The target is a glutathione transferase from Pseudomonadota: MITIHHLGVSQSDRIVWLMEELGLPYALKWYDRGEDMLAPPEYRALHPSGTAPIITDGDLVMAESTAIVEYISQRHGDGKLSVSVESPDYPHYLYWMQFNNNLQTSVFTKMAYESAGGTEPGPDNVIMTTMSRRGEGLYRALEQRLGESDYLGGPEFSCADIMSIFNLTSLTTLVGARTIDDSMPNTQAYIGRVTSRPAYQKAMSIAGPEASRPD

The starting design is a 73-residue minibinder: MRILKTTYKYDPAEDVYYVTVETTEKTLRYIASRAEDGLGEVTFGGKVVYNSGTSNLKEAAIEFLLEFFSSMA

Computed backbone of the complex, before any changes:
Amino acid sequence: MITIHHLGVSQSDRIVWLMEELGLPYALKWYDRGEDMLAPPEYRALHPSGTAPIITDGDLVMAESTAIVEYISQRHGDGKLSVSVESPDYPHYLYWMQFNNNLQTSVFTKMAYESAGGTEPGPDNVIMTTMSRRGEGLYRALEQRLGESDYLGGPEFSCADIMSIFNLTSLTTLVGARTIDDSMPNTQAYIGRVTSRPAYQKAMSIAGPEASRPD
Amino acid sequence: MRILKTTYKYDPAEDVYYVTVETTEKTLRYIASRAEDGLGEVTFGGKVVYNSGTSNLKEAAIEFLLEFFSSMA
């Protein structure tokens, strides 16, 4: 049985979403952040990475959201929501499964450097310049892809969409990343399509950023 | 909870960086200073919450903020 180790206000809510989309049973263990708003010691002890999300499946402890999502889809979901290697969409699925983490790297690095009061790329902020350019390219790729396909991994909803929606919803509200505005109409429509799914709405009520710890 | 503003500021008298995270619920304050091995460490309420791999305190503060944001994503 899958146990989701949910850190409050984190991307572990997407694992709950995957389980709801697949209609699979799971246990949810809730961990509160300390007064420092960091993961508590008992969460950090689950895996050497000290990050969220973490799952357990029997004796297996697994980190890394991309790996977790594919593992659950293949091992427990009979490949549902994965794209077959035989599909012409398989290369797109592979790329867009990685998209979330690529974008997060650029966004988080940019925001960390912006904290110094320097918000503009420039000669004295080469990291900021590089991450801004990289992030802008990723947002352009996203908007272009969604003009060509209703979902990131192809014509049907897949794990690639579960991986990516966090950066477009929770990330933009929780950590102050870029707002998806009228310059990205395909992405706006996509967010509407994905967030209208009953399993998404249920998962956000259970483990989303405004959800309450269960009794 | 939303992050409203994050800042870090060098204090030359104490030779530390103050790291401040303002949220809709509270303001969090951390200190980046040198540990005994010469590398940066970050404390909250006097307790170490992050150990840096750099001796540059500005970079240690930035590393910590990156970890902070990553823990919320």
């Amino acid at each position: 049985m899958i146990t989701i180790h949910h850190l409050g206000v984190s991307q572990s809510d997407r694992i709950v979403w995957l389980m709801e989309e697949l209609g699979l049973p799971y246990a949810l263990k809730w961990y509160d952040r300390g007064e420092d708003m960091l993961a508590p010691p008992e969460y950090r002890a689950l895996h050497p990475s000290g990050t969220a999300p973490i799952i357990t499946d029997g004796d297996l402890v697994m980190a890394e959201s991309t790996a977790i999502v594919e593992y659950i889809s293949q091992r427990h979901g009979d490949g549902k929501l994965s794209v077959s290697v035989e599909s012409p969409d398989y290369p797109h699925y592979l790329y867009w499964m990685q998209f979330n983490n690529n974008l997060q790297t650029s966004v988080f690095t940019k925001m960390a450097y912006e904290s110094a009061g320097g918000t503009e790329p420039g000669p004295d902020n080469v990291i900021m310049t590089t991450m801004s350019r990289r992030g802008e390219g990723l947002y352009r790729a996203l908007e272009q892809r969604l003009g060509e396909s209703d979902y990131l991994g192809g014509p049907e909803f897949s794990c690639a969409d579960i991986m990516s929606i966090f950066n477009l919803t929770s990330l933009t509200t929780l950590v102050g990343a870029r707002t998806i505005d009228d310059s990205m109409p395909n992405t706006q429509a996509y967010i509407g399509r994905v967030t209208s799914r009953p399993a998404y709405q249920k998962a956000m009520s259970i483990a989303g950023p405004e959800a309450s710890r269960p009794d | 909870m939303r992050i409203l503003k994050t800042t870090y500021k060098y204090d030359p008298a104490e030779d530390v960086y103050y790291v401040t995270v303002e949220t809709t619920e509270k303001t969090l304050r951390y200190i980046a200073s040198r540990a005994e091995d010469g590398l940066g460490e970050v404390t909250f309420g006097g307790k170490v919450v992050y150990n840096s791999g750099t001796s540059n305190l500005k970079e240690a503060a930035i590393e910590f903020l990156l970890e902070f944001f990553s823990s919320m994503a």

The site includes a target helix bearing Phe108, Met111, Ala112 and Ser115, a target loop from Arg33 to Leu38, and a hydrophobic patch at target Leu174 and Val175. The binder meets it with a helix, several strands and loops.

Each candidate makes one or more swaps in the template, the best binder so far, and is compared with it. All structures and binding changes here are computed predictions, not experimental observations.

## Position 70

What does Ser70→Asn do in the binder's helix?

Result: Predicted affinity holds about steady, and the starting design remains the template. Serine and asparagine both only graze target Phe108, so this exchange of polar side chains seems to put little at stake.

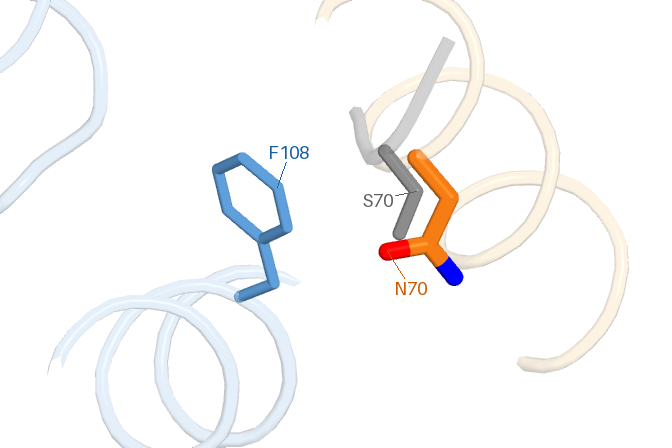
Ser70→Asn beside target Phe108, with the old side chain in gray, the new one in orange and the target in blue. Each close-up shows one of several predicted models, with close polar atoms joined by dashes; the text counts only contacts that most of the models share.

## Positions 7 and 26

How does the binder fare with Thr7→Ser/Lys26→Ile?

Result: Predicted affinity falls sharply, and the template stays. Binder Thr7, on the first strand, only brushes target Ser115, whereas the loop residue Lys26 hydrogen-bonds to the backbone of target Glu35 and rests against Met37. Isoleucine cannot make that bond, a plausible cause, but the swaps come together and the candidate cannot be placed reliably on the target.

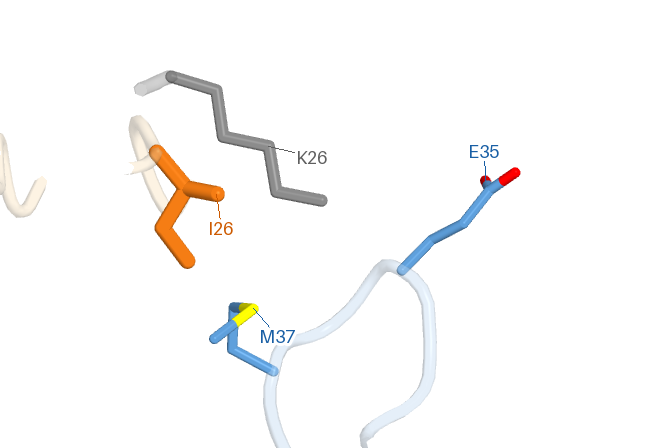
Lys26→Ile, overlaid on the template's pose, with target Glu35 and Met37.

## Position 28

Does Leu28→Val, on the binder's third strand, make a difference?

Result: The swap is predicted to be harmless, but is not kept. The shorter valine still reaches target Met37. Elsewhere, the binder's first two residues gain contacts with target Pro209 while binder Ile3 and Leu66 lose some packing, changes that may cancel out.

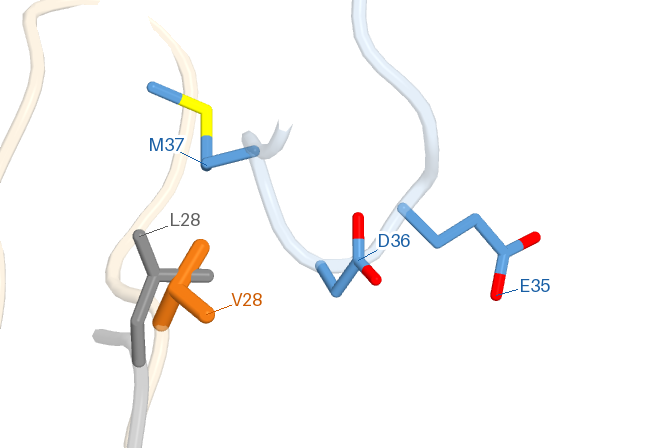
Leu28→Val with target Glu35, Asp36 and Met37.

## Positions 45 and 66

What follows from Gly45→Asn/Leu66→Ile?

Result: Predicted affinity rises greatly, and this candidate becomes the template. In the binder's helix, Leu66 lies against target Phe108, while Ile66, branched nearer the backbone, meets Thr109 and Ala112. In a binder loop, Asn45 skims target Glu35 where glycine has no lasting contact.

The binder's first strand also gains backbone hydrogen bonds to target Ser115 and Gly117. A better seat along the target helix may explain the gain, though neither swap can be credited alone.

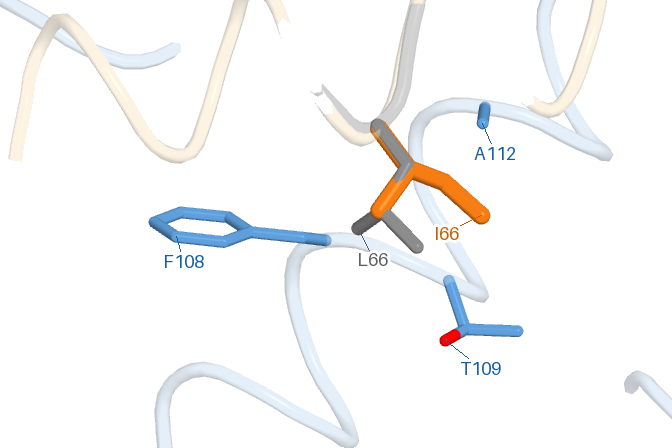
Leu66→Ile with target Phe108, Thr109 and Ala112.

## Position 3

What happens with Ile3→Phe in the binder's opening loop?

Result: Predicted affinity decreases steeply, so isoleucine stays. In the template it lightly touches target Thr173, Leu174 and Val175, whereas phenylalanine makes a backbone hydrogen bond to Thr173. Contacts appear near both ends of the binder, but its Tyr8, Lys9 and Tyr10 each lose one. The bulky ring may shift the binder at that segment's expense.

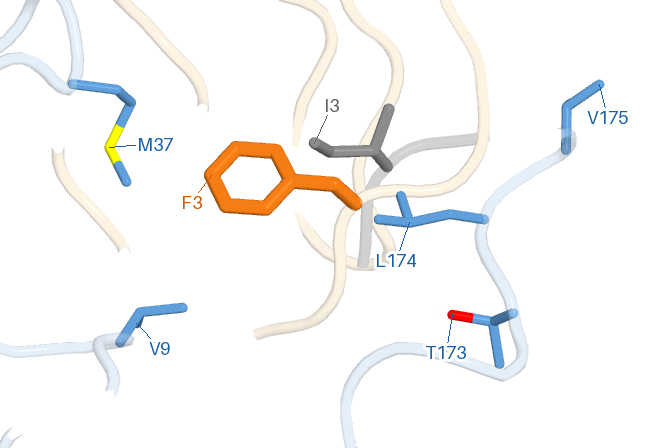
Ile3→Phe with target Val9, Met37, Thr173, Leu174 and Val175.

## Positions 2 and 68

How does Arg2→Asn/Phe68→Trp compare with the template?

Result: The pair is predicted to be harmful and is dropped. Binder position 2 leans on target Thr173 either way. Binder Phe68 covers target Met37 and Leu38, but tryptophan keeps only Met37, and binder Tyr8 loses hydrogen bonds. The larger ring may fit this loop poorly, although its effect is not isolated.

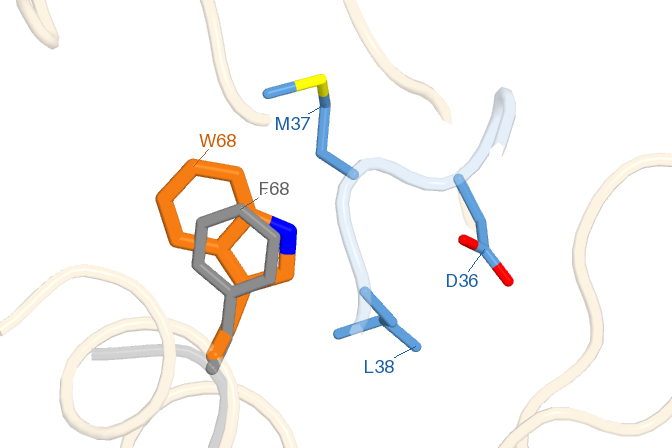
Phe68→Trp with target Asp36, Met37 and Leu38.

## Position 30

What is the effect of Tyr30→Gln on the binder's third strand?

Result: Predicted affinity falls a long way, and the template is unchanged. Binder Tyr30 hydrogen-bonds to the backbone of target Asp36. Glutamine is shorter and more flexible and may not span that gap, but no dependable bound structure emerges to check this.

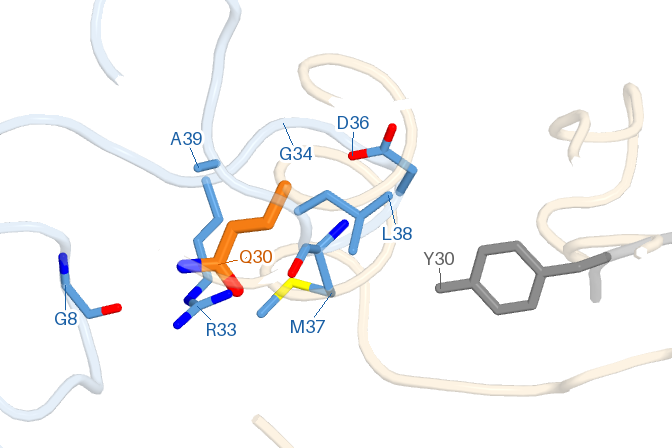
Tyr30→Gln, overlaid on the template's pose, with target Gly8 and loop residues including Arg33, Asp36 and Leu38.

## Positions 8 and 32

Where does Tyr8→Val/Ala32→Val leave the binder?

Result: Predicted affinity increases, and both strand swaps enter the template. Binder Val8 keeps tyrosine's backbone bond with target Ser115 and its packing against Ser115 and Ala116, but gives up Tyr113, Gly117 and Glu120. Binder position 32 has no stable target contact before or after.

Meanwhile, binder Ile62 reaches target Ala116, and binder Phe69 reaches target Val175. Valine suits strands, so either swap might steady the fold, but the contacts alone do not settle the cause.

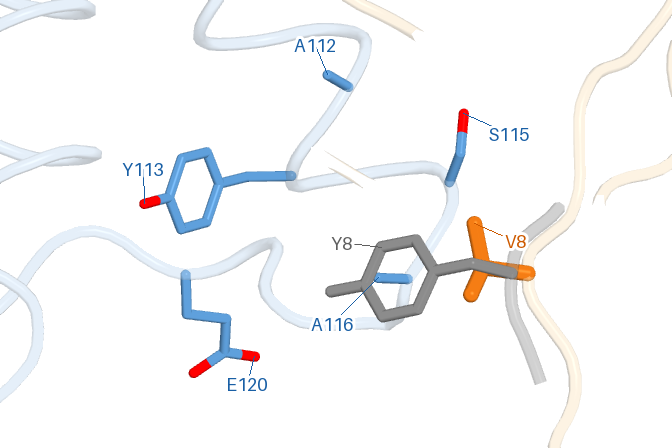
Tyr8→Val with target Ala112, Tyr113, Ser115, Ala116 and Glu120.

## Position 6

Does Thr6→Ser, on the binder's first strand, matter?

Result: Predicted affinity is essentially unchanged, and threonine stays. Both residues hydrogen-bond to target Ser115 through backbone and side chain, suggesting that threonine's extra methyl group adds little.

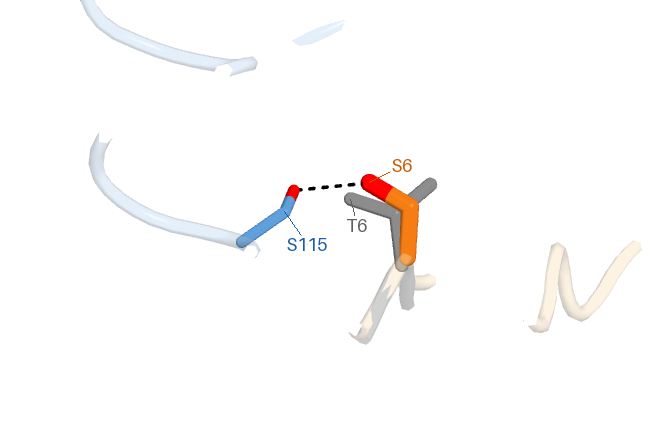
Thr6→Ser with target Ser115.

## Position 71

What comes of Ser71→Trp, near the end of the binder's helix?

Result: Predicted affinity stays about level, so the swap is not adopted. Tryptophan keeps the backbone bond to target Arg33 and trades serine's side-chain bond for broad packing that includes target Leu7, Tyr43 and Arg44. That added surface may merely offset the lost bond and the cost of fitting a large ring.

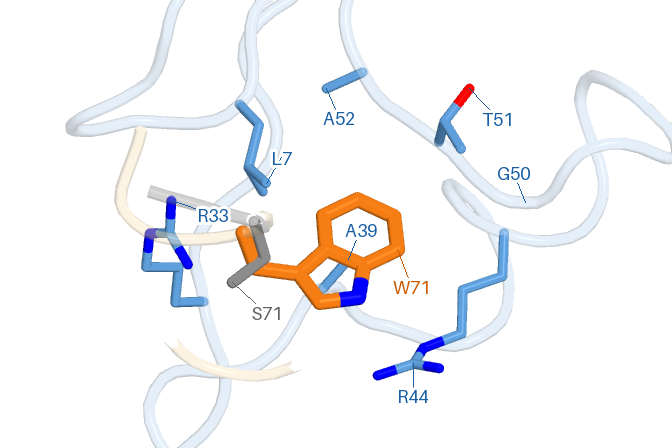
Ser71→Trp with target Leu7, Arg33, Ala39, Arg44, Gly50, Thr51 and Ala52.

## Positions 65 and 66

How does the binder's helix respond to Leu65→Glu/Ile66→Ser?

Result: The pair is predicted to be very harmful and is discarded. Like leucine, binder Glu65 touches target Ala112, and it adds a hydrogen bond to Ser115. Binder Ile66 covers target Phe108, Thr109 and Ala112, whereas serine scarcely reaches Ala112. Binder Phe69 also loses packing. Together, a charge and a small polar group probably suit this largely hydrophobic face poorly.

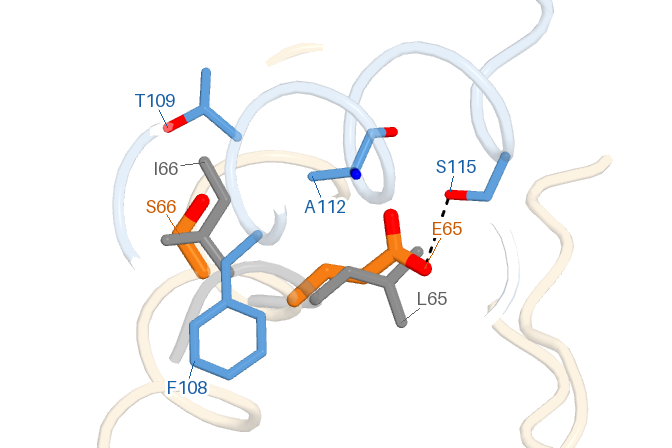
Leu65→Glu/Ile66→Ser with target Phe108, Thr109, Ala112 and Ser115.

## Position 69

What about Phe69→Gln, one helical turn along?

Result: Predicted affinity decreases, and phenylalanine is retained. Its ring spans target Phe108, Met111, Ala112 and Val175, while glutamine reaches only Phe108. A slimmer, polar side chain apparently cannot fill this hydrophobic space.

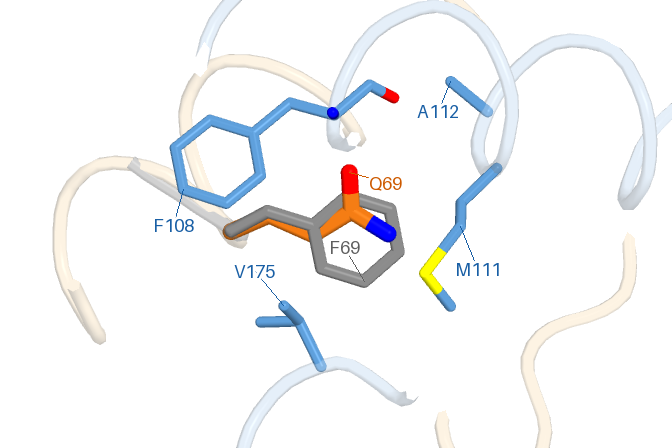
Phe69→Gln with target Phe108, Met111, Ala112 and Val175.

## Positions 6 and 66

What does Thr6→Tyr/Ile66→Tyr bring?

Result: A large fall in predicted affinity leaves the template as it is. Binder Tyr6 packs against target Met111 and Ser115 and keeps the backbone bond to Ser115, but loses threonine's side-chain bond. Binder Tyr66 retains target Phe108 and Thr109 and loses Ala112. Either ring, or both, may be too bulky to sit close to the target helix.

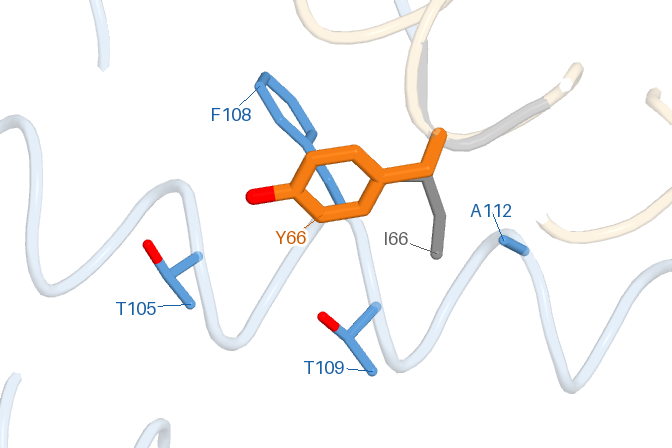
Ile66→Tyr with target Thr105, Phe108, Thr109 and Ala112.

## Positions 7 and 71

How does Thr7→Lys/Ser71→Glu turn out?

Result: The pair is predicted to be harmless, with no clear gain, and is not carried forward. Binder position 7 still just grazes target Ser115. Binder Glu71 replaces serine's side-chain hydrogen bond with salt bridges to target Arg33 and Arg44, and also contacts Leu38 and Ala39. Lost packing at binder Lys26 and Phe64, or the cost of stripping water from charges, may absorb the benefit.

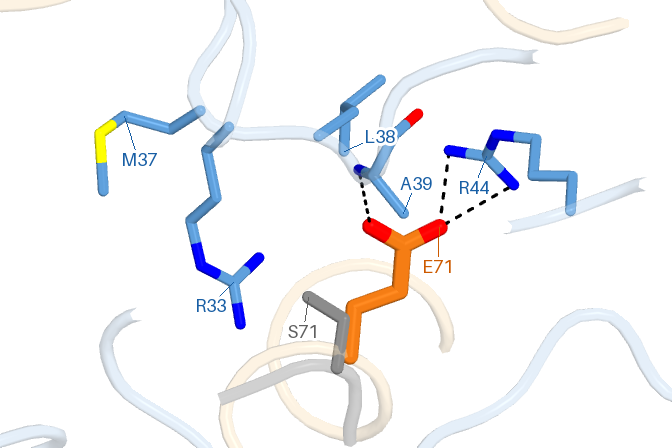
Ser71→Glu with target Arg33, Met37, Leu38, Ala39 and Arg44.

## Position 68

What does Phe68→Arg do in the binder's helix?

Result: Predicted affinity falls heavily, and the template stands. The ring's packing against target Met37 and Leu38 disappears, and the new positive charge lies near target Arg44, which probably repels it. Binder Phe69 also loses its hold on the target helix, so the disruption appears to spread.

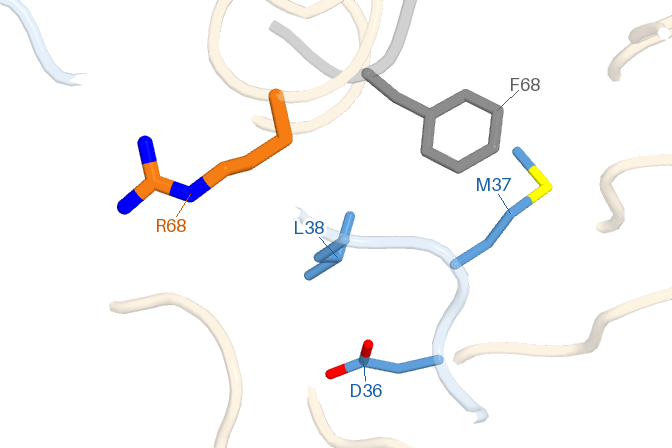
Phe68→Arg with target Asp36, Met37 and Leu38.

## Position 72

How does the binder fare with Met72→Phe in its helix?

Result: The swap is predicted to be helpful and joins the template. Methionine makes only glancing contacts, whereas phenylalanine settles against target Val9, Arg33, Met37, Leu174 and Val175. Binder Ala73 also gains packing against target Gln104. The rigid ring seems to fill a mostly hydrophobic hollow that methionine occupies loosely.

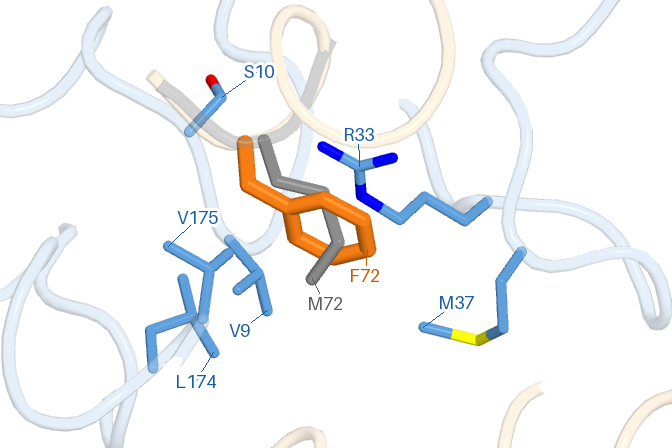
Met72→Phe with target Val9, Ser10, Arg33, Met37, Leu174 and Val175.

## The design and the site

The best design overall carries Tyr8→Val/Ala32→Val/Gly45→Asn/Leu66→Ile/Met72→Phe, and its predicted affinity is far above that of the start: MRILKTTVKYDPAEDVYYVTVETTEKTLRYIVSRAEDGLGEVTFNGKVVYNSGTSNLKEAAIEFLIEFFSSFA

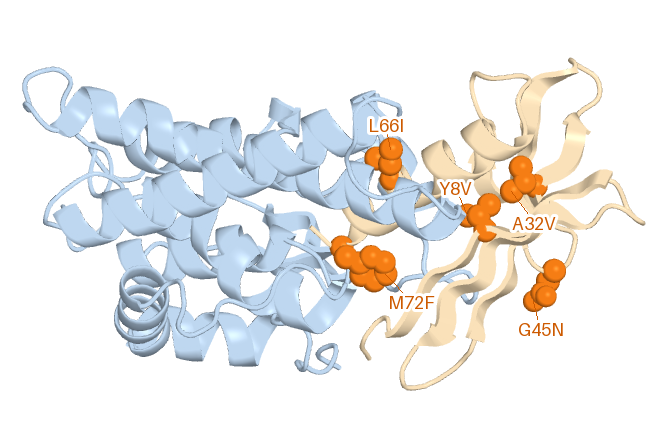
The whole final complex, with the target in pale blue, the binder in pale orange and the side chains that differ from the start as orange spheres.

What does this target want from a binder?

The predictions favor a helix with a well-fitted hydrophobic face. Binder Leu65, Ile66 and Phe69 cover the target helix around Phe108 and Ala112. Binder Phe68 rests on target Met37 and Leu38, and binder Phe72 bridges target Val9, Met37 and the Leu174 patch. Single swaps support phenylalanine at 68, 69 and 72, while the evidence for Val8, Val32, Asn45, Leu65 and Ile66 comes only from pairs.

Around this core, the favored designs keep hydrogen bonds from binder Lys26 and Tyr30 to the target loop's backbone, and from the first strand to target Ser115, with either threonine or serine at position 6. Binder positions 28, 70 and 71 tolerate the swaps tried, and extra contacts at 71 bring no predicted gain.

The predictions argue against polar or charged residues on the hydrophobic face, especially a positive charge near target Arg44. They also disfavor phenylalanine at binder position 3 and, less certainly because the swaps are paired, tyrosine at 6 or 66 and tryptophan at 68.